An arginine near the N terminus of the target, a type II toxin-antitoxin system PemK/MazF family toxin from Streptomyces zagrosensis, marked one end of the binding site. It offered both a charged tip for polar partners and a long stem for nonpolar ones. Beyond it lay strands and loops with hydrophobic side chains and exposed backbone, faced by a helical minibinder of 84 residues. All structures and binding effects described here were computed, and none was measured.

Target sequence: MTSRHIRVALLVWKPLNPDAPGDVTCGMPQVLLTRSDTTPWQVPSVVLRPGELVICATERAAYALGLDLTPQHRVLATSLRHPESMTLVVDGGWVSGTDARVAAGELGPCRCHPGSHRRRWAAWSELDDVMIRALRAAVIIQPLKETRR

Starting binder sequence: MRELMERLSGLMDDAVARFNANPDTEKFKEFAAEFVAAVKEMLREETDPEKRSLLEWQLDVLRAVYELYVGSEAEMAWLERQIN

Backbone model:
Amino acid sequence: MTSRHIRVALLVWKPLNPDAPGDVTCGMPQVLLTRSDTTPWQVPSVVLRPGELVICATERAAYALGLDLTPQHRVLATSLRHPESMTLVVDGGWVSGTDARVAAGELGPCRCHPGSHRRRWAAWSELDDVMIRALRAAVIIQPLKETRR
Amino acid sequence: MRELMERLSGLMDDAVARFNANPDTEKFKEFAAEFVAAVKEMLREETDPEKRSLLEWQLDVLRAVYELYVGSEAEMAWLERQIN
């Protein structure tokens, strides 16, 4: 008996200019992808647990990447990937500098699995249509950063 | 069944896109009520247990999105009244 599930994908993006993350005049941000030995490069995701709030699932996904993100309360796009799997693409926010290096695994292994997922920054041109729509929405609605001052 | 799920998923994705372009919780609540009404009408006519289960699962998807966009205890209670 196959259980239907909701998958929460966390779109983490790296703007070209961290001082103006929504400014795409010089190009679109890069997007974080992960991969295991058995999966292609894809946006990080978790399966929503029974009774779990979507925001909690996004925080769980961020923790696995070693990130202290403040995910936004916003679904950027939805997609029926499989008849029994709906994906909600949630804005994980943007990162830069040291946080971007941590996200890509440059400063330590992934906490999510003993074999560690591989991670990298990918150009927007590598994304499917759903993720491209999500990225465009994210740059328009960009999250606030509390690092000002 | 596949066509039905793709149609419902498309409606959800369109509503999400509209909200992202113009965040308006009242407009999203209007969509939610319409989505629920459509699914309930389909459930009234559907006798196949598997198809009924897929329709009810689409309401779970709506609950997840609605909770994230609008979610307060009062707003979730309102949504559950529409569903029930």
């Amino acid at each position: 008996m196959t259980s239907r599930h909701i998958r929460v994908a966390l779109l983490v993006w790296k703007p070209l200019n961290p001082d103006a993350p929504g400014d795409v005049t010089c190009g679109m941000p890069q997007v974080l992808l992960t991969r295991s030995d058995t999966t292609p490069w894809q946006v990080p995701s978790v399966v929503l647990r029974p009774g779990e709030l979507v925001i909690c699932a996004t925080e769980r996904a961020a923790y696995a990447l070693g990130l202290d993100l403040t995910p936004q309360h916003r679904v950027l796009a939805t997609s029926l990937r499989h008849p029994e799997s709906m994906t909600l693409v949630v804005d994980g926010g943007w990162v830069s500098g040291t946080d971007a290096r941590v996200a890509a695994g440059e400063l330590g292994p992934c906490r999510c699995h003993p074999g560690s997922h591989r991670r990298r920054w990918a150009a927007w041109s590598e994304l499917d249509d759903v993720m491209i729509r999500a990225l465009r929405a994210a740059v328009i609605i960009q999250p606030l950063k509390e690092t000002r001052r | 069944m596949r066509e039905l799920m793709e149609r419902l998923s498309g409606l959800m994705d369109d509503a999400v896109a509209r909200f992202n372009a113009n965040p308006d919780t009242e407009k999203f609540k209007e969509f939610a009520a319409e989505f629920v009404a459509a699914v309930k009408e389909m459930l009234r006519e559907e006798t196949d247990p598997e198809k009924r289960s897929l329709l009810e699962w689409q309401l779970d998807v709506l609950r997840a999105v609605y909770e994230l966009y609008v979610g307060s205890e009062a707003e979730m209670a309102w949504l559950e009244r529409q569903i029930n």

In the starting model, the binder used its first and third helices. On the first, D13 and N20 hydrogen bonded to the target backbone, with V16 making nonpolar contacts between them. On the third, E50, S53, L54 and W57 surrounded that arginine, target R4, while L68 and Y69 met the target loop around R74 at the other end. Each round made one or two substitutions in the parent sequence, meaning the best binder so far, and was compared with it.

The first round combined D13Y and V16Y in the first helix, and the variant was predicted to bind far worse. D13 had formed a salt bridge with target R133 and a hydrogen bond to the backbone of target T78, while V16 had rested against target V75, L76 and A77. The variant could not be placed reliably on the target. Lost charge and crowding by two large rings were both plausible causes.

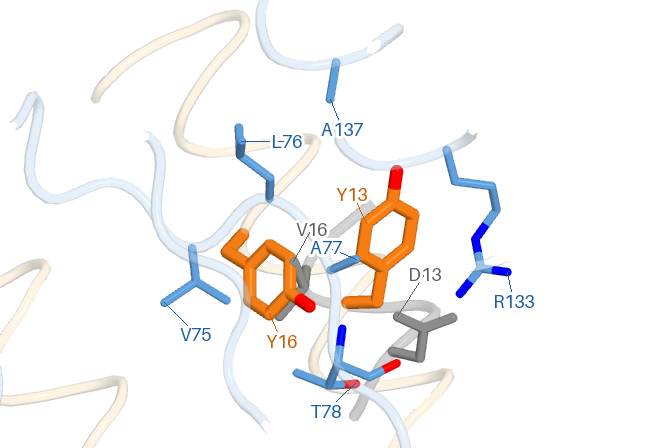
Binder substitutions D13Y and V16Y near target V75 to T78 and R133, with old side chains in gray, new ones in orange and target residues in blue. Dashes in these pictures mark polar contacts in a single prediction; the description keeps to bonds found in a majority of the models.

E67I, in the third helix, was predicted to impair binding. Isoleucine touched target L53 just as glutamate had, although binder L68 lost contact with target R74 and binder Y69 no longer leaned on target V75. The contacts at position 67 itself did not explain the result, but a more hydrophobic side chain beside a leucine was evidently no automatic gain.

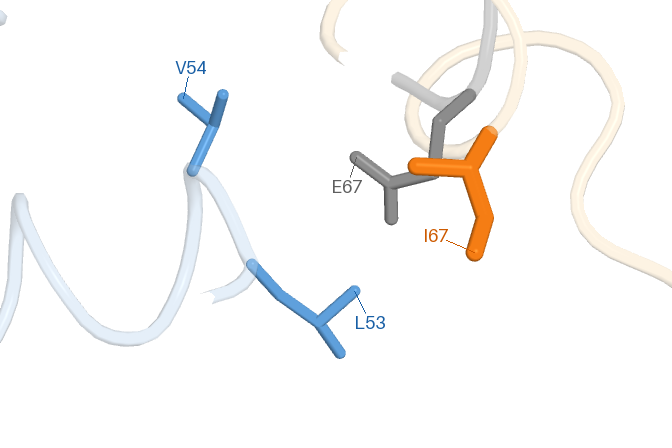
Binder substitution E67I beside target L53 and V54.

With S53D and V61Y together in the third helix, predicted affinity stayed about the same. Aspartate turned the hydrogen bond with target R4 into a salt bridge. Valine had touched target I6 and M86, whereas tyrosine reached target T78, M86 and L88 and bonded to the backbone of target S79. Losses elsewhere, including the bond from binder D13 to target T78, may have offset these gains. The parent sequence was kept.

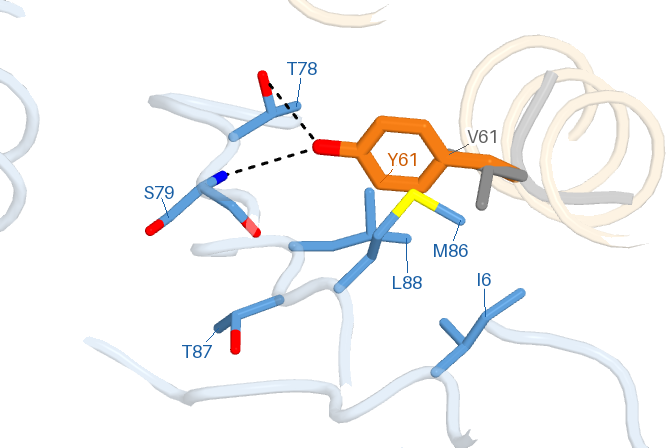
Binder substitution V61Y among target I6, T78, S79, M86 and L88.

The next round paired N20Q with E67K, and the predicted effect was strongly negative. N20 had hydrogen bonded to the backbone of target V75 and L76, and E67 had lain against target L53. No dependable model of the new complex emerged. Glutamine's extra methylene may have misplaced the amide, but the charge reversal at position 67 could also have contributed.

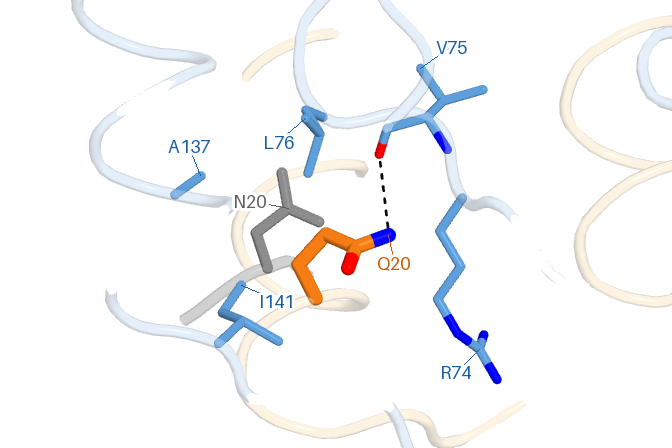
Binder substitution N20Q near target R74, V75, L76 and I141.

N20H on its own decreased predicted affinity. Histidine kept the hydrogen bond to the backbone of target V75 but lost the one to target L76, and farther along the helix binder D13 lost its salt bridge with target R133. Backbone groups have little freedom to adjust to a new partner, so the compact amide of asparagine probably fitted them better than a ring did.

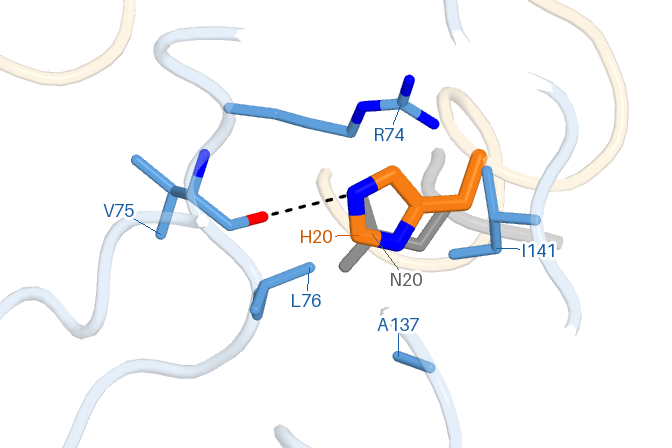
Binder substitution N20H with target V75, L76, A137 and I141.

A variant carrying N20D and W57F was predicted to bind worse. Aspartate formed a salt bridge with target R74 but gave up the backbone bonds, consistent with its lack of a side-chain hydrogen bond donor. Phenylalanine retained most of tryptophan's neighbors, trading target L80 for target I6. Either the altered polar bonding or the smaller ring could have been responsible.

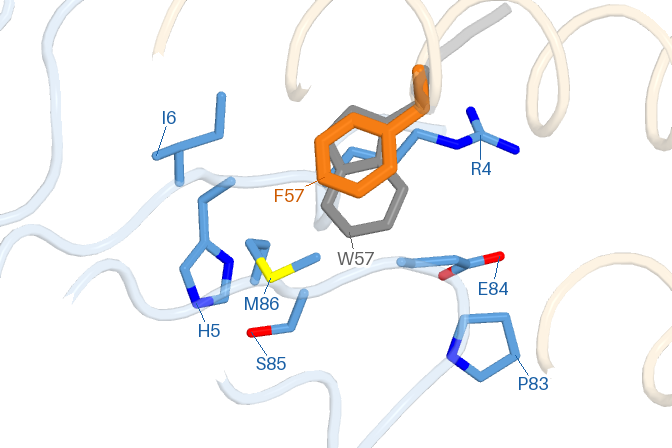
Binder substitution W57F against target R4, H5, I6 and E84 to M86.

When N20Y was combined with A64Y, predicted affinity decreased sharply. A64, in the third helix, had only grazed target I6, V54 and L88, while N20 had been bonded to the target backbone. The variant's position was too uncertain for new contacts to be read. Tyrosine may have been too large at either site, and the starting binder remained the parent sequence.

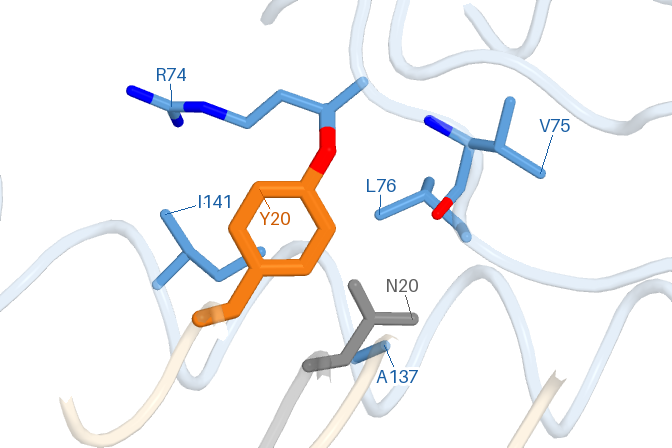
Binder substitution N20Y near target R74, V75, L76 and A137.

D24E, in a binder loop, and Y69W, in the third helix, were together predicted to improve binding. Neither acid at position 24 made a lasting contact with the target. Tryptophan lay against target R74 and V75 as tyrosine had, but without the hydrogen bond to the latter's backbone. A broad ring can suit an arginine neighbor, although the contacts did not reveal which substitution helped. Both entered the parent sequence.

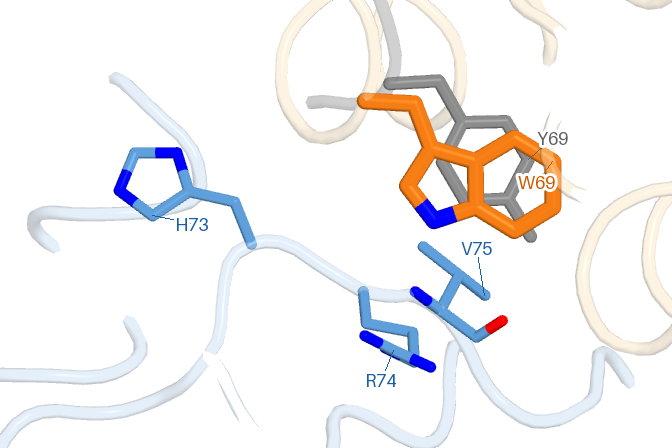
Binder substitution Y69W beside target H73, R74 and V75.

The predicted effect of E50V, early in the third helix, was neutral. Glutamate had formed a salt bridge with target R4 while sitting near the like charge of target E84, and valine engaged neither. Removing an attraction and a repulsion together may have left the balance unchanged, or the position may simply have mattered little. Valine was not carried forward.

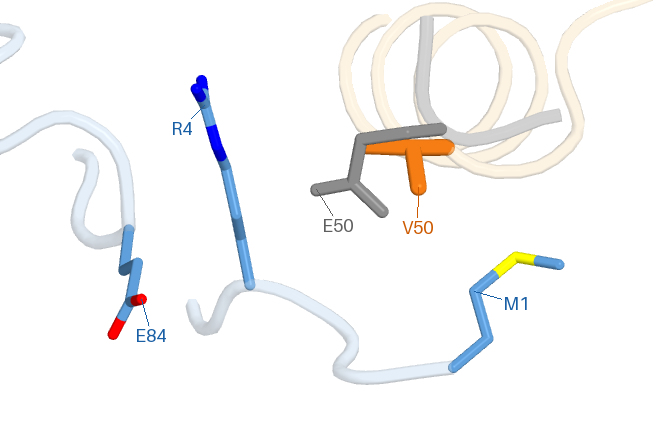
Binder substitution E50V with target M1, R4 and E84.

S53K and Q58D, both in the third helix, were predicted to impair binding severely. Serine's hydrogen bond to target R4 gave way to a glancing contact from lysine, while aspartate, like the glutamine before it, only brushed target M86. Binder L54 also lost contact with target R4, and D13 lost its bond to the target backbone. A positive charge near arginine and a negative one near hydrophobic residues could each have been costly.

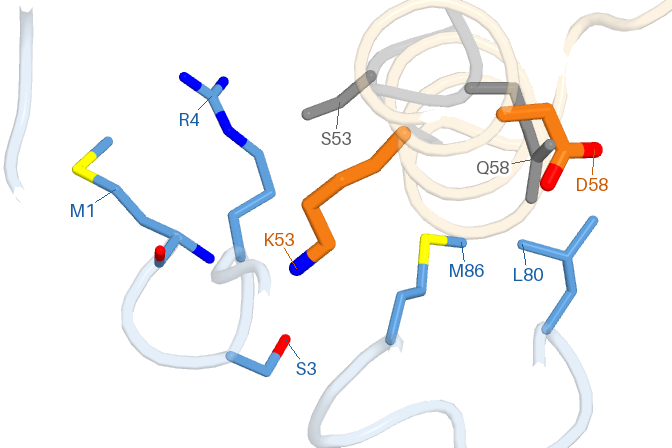
Binder substitutions S53K and Q58D near target R4, L80 and M86.

The round that joined W57I with L68T gave a large decrease in predicted affinity. Tryptophan had spread across target R4, L80, E84, S85 and M86, of which isoleucine reached only E84. Threonine kept target V54 and V75 but lost leucine's contacts with target I55, H73 and V90. Both replacements were smaller and branched close to the backbone, which probably left two separate patches poorly covered.

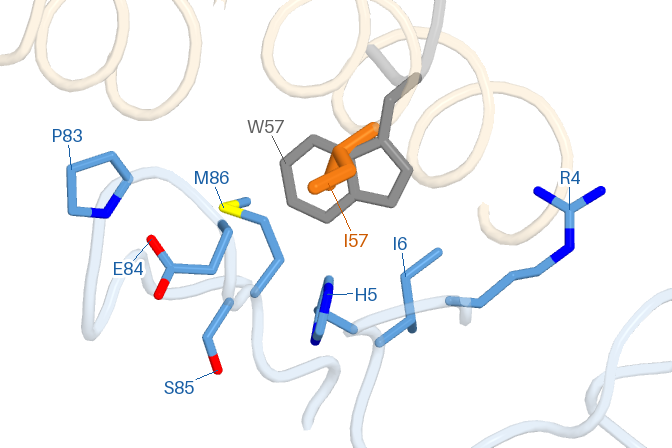
Binder substitution W57I facing target R4, H5 and P83 to M86.

L68W alone was predicted to bind worse. The binder adopted a different orientation, in which the new tryptophan left the patch around target V54 and I55 and settled against target R4, H5, L80 and E84 to M86. That was the surface previously covered by binder W57, suggesting that the indole fitted there more readily than in leucine's place. The parent sequence kept L68.

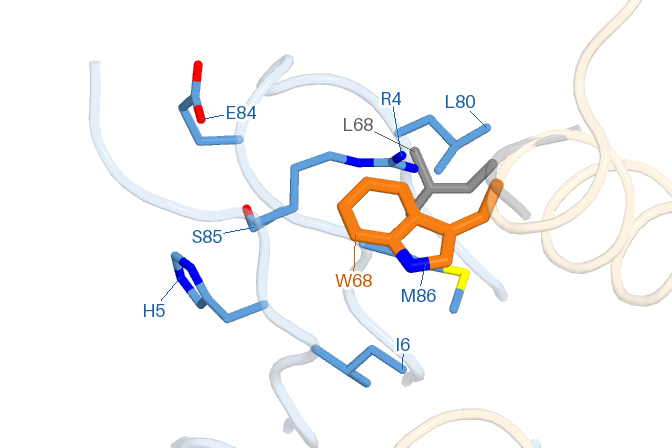
Binder substitution L68W, with the old binder laid onto the new pose, near target R4, H5, L80 and M86.

E50K left predicted affinity essentially unchanged. Lysine gave up the salt bridge with target R4 and made only faint contact with target E84, which binder L54 now touched. With an acid, a base and valine all faring alike, position 50 appeared to contribute little, and the parent sequence stayed as it was.

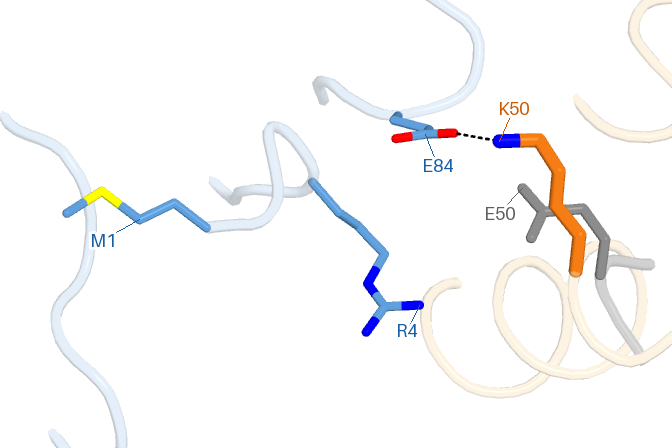
Binder substitution E50K with target M1, R4 and E84.

For L59F, in the third helix, the predicted effect was positive. Neither side chain touched the target consistently. Elsewhere, binder V65 gained contact with target V75 and binder L68 with target R74, while W57 lost target L80. The larger ring may have adjusted how the binder's helices sat together, though no direct contact accounted for the gain. F59 joined E24 and W69 in the parent sequence.

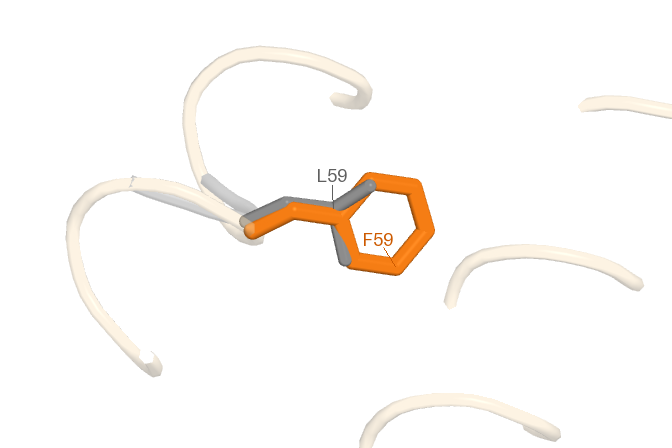
Binder substitution L59F, with no target residue close enough to be drawn.

M12R in the first helix and L68Y in the third gave a variant predicted to bind about as well as the parent sequence. Arginine kept methionine's contact with target T78 and added target M86. Tyrosine preserved leucine's contacts, added target V75 and bonded to the backbone of target Q72. Meanwhile, binder V16 and N20 lost interactions with target V75, which may have cancelled any benefit. Neither substitution was retained.

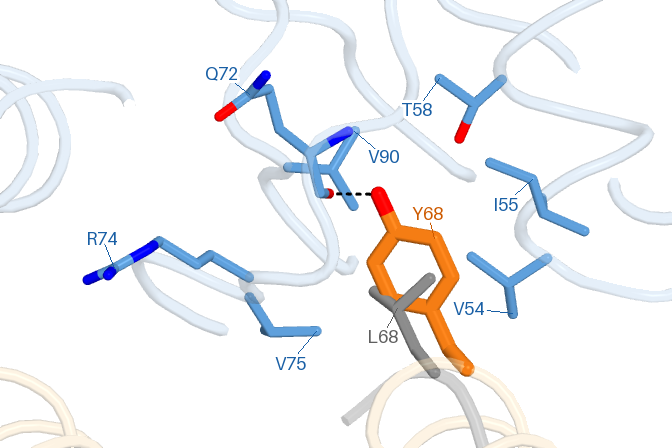
Binder substitution L68Y among target V54, I55, Q72, R74, V75 and V90.

Next came E26D in the second helix with W69Y in the third, and predicted affinity increased. Position 26 had no consistent target partner in either form. The restored tyrosine lay against target R74 and again hydrogen bonded to the backbone of target V75. Since the opposite exchange had also been part of a favorable pair, these rounds could not rank the two rings. D26 and Y69 were both carried forward.

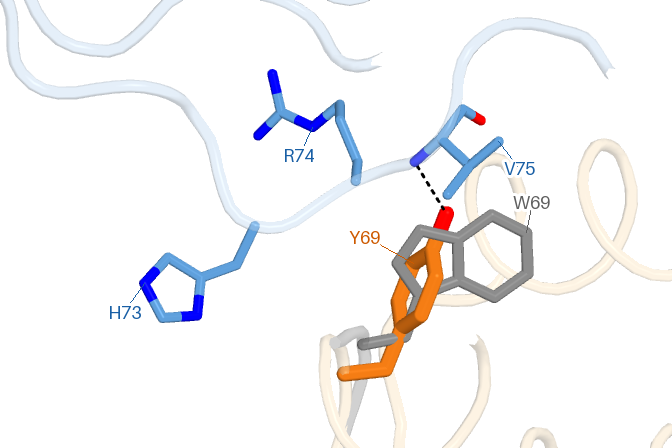
Binder substitution W69Y beside target H73, R74 and V75.

D13N together with L68F was predicted to impair binding greatly. The binder shifted, and neither new side chain held a stable contact. D13's hydrogen bonds to target T78 and salt bridge with target R133 disappeared, as did L68's contacts around target V54 and H73. The earlier tolerance of tyrosine at position 68 made the lost charge a reasonable suspect, but D13N was not tested alone.

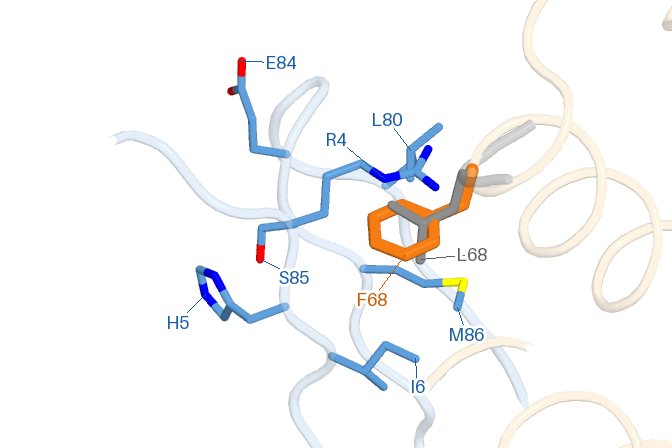
Binder substitution L68F, with the old binder laid onto the new pose, near target R4, H5, I6 and M86.

The single substitution L68Q had a negative predicted effect. Glutamine still touched target V54, I55 and H73 and hydrogen bonded to the backbone of the latter two, but both it and binder Y69 were out of contact with target R74. An amide must shed water to enter a largely nonpolar patch, and the new bonds probably did not repay that cost. Leucine stayed.

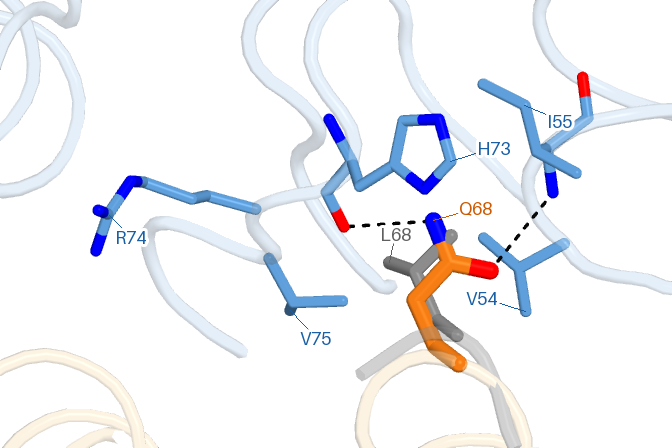
Binder substitution L68Q among target V54, I55, H73, R74 and V75.

S53N made no appreciable difference to predicted affinity. Asparagine hydrogen bonded to target R4 as serine had, suggesting that either small polar side chain could fill the role. The parent sequence was left unchanged.

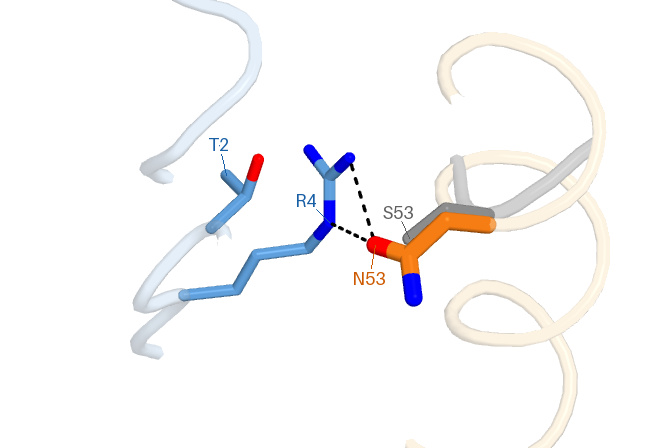
Binder substitution S53N beside target T2 and R4.

The best design overall carried D24E, E26D and L59F, with position 69 back at its original tyrosine. It was predicted to bind far better than the starting binder, and its interface was modelled with confidence. None of the three changed residues made steady contact with the target, so the contacts left the improvement largely unexplained, and only L59F had been tested alone.

Final binder sequence: MRELMERLSGLMDDAVARFNANPETDKFKEFAAEFVAAVKEMLREETDPEKRSLLEWQFDVLRAVYELYVGSEAEMAWLERQIN

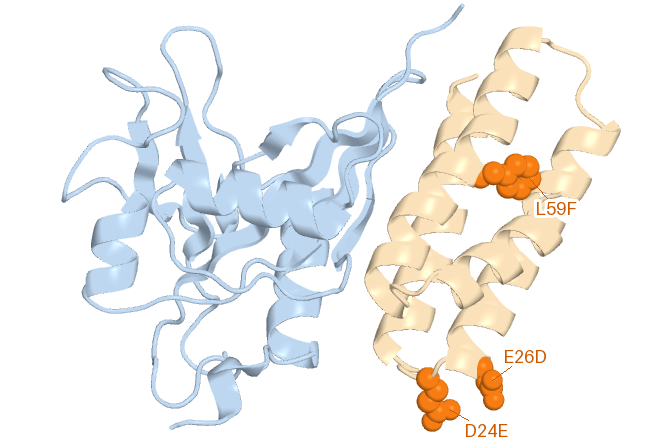
The whole final complex, with the target in pale blue, the binder in pale orange and side chains that differ from the start as orange spheres.

Taken together, the predictions favored a first helix with compact side chains along the target's exposed backbone. That meant aspartate at binder position 13 for target T78 and R133, valine at 16 against target V75, and asparagine at 20 to bond with the same residue's backbone. Every variant that replaced one of these was predicted to bind worse, although only position 20 was changed in isolation.

On the third helix, the predictions favored broad nonpolar coverage: tryptophan at 57 across target R4 and M86, leucine at 68 against target V54, I55 and H73, and tyrosine or tryptophan at 69 beside target R74. Glutamate was preferred to isoleucine at 67, and phenylalanine to leucine at 59, away from the interface. Position 53 suited a small polar partner for target R4, whereas position 50 accepted varied chemistry. The changes to avoid, on this computed evidence, were tryptophan or glutamine at 68 and histidine at 20. Paired substitutions also cautioned, less directly, against tyrosines at 13, 16, 20 and 64, loss of the charge at 13, smaller side chains at 57 and 68, and lysine at 53 combined with aspartate at 58.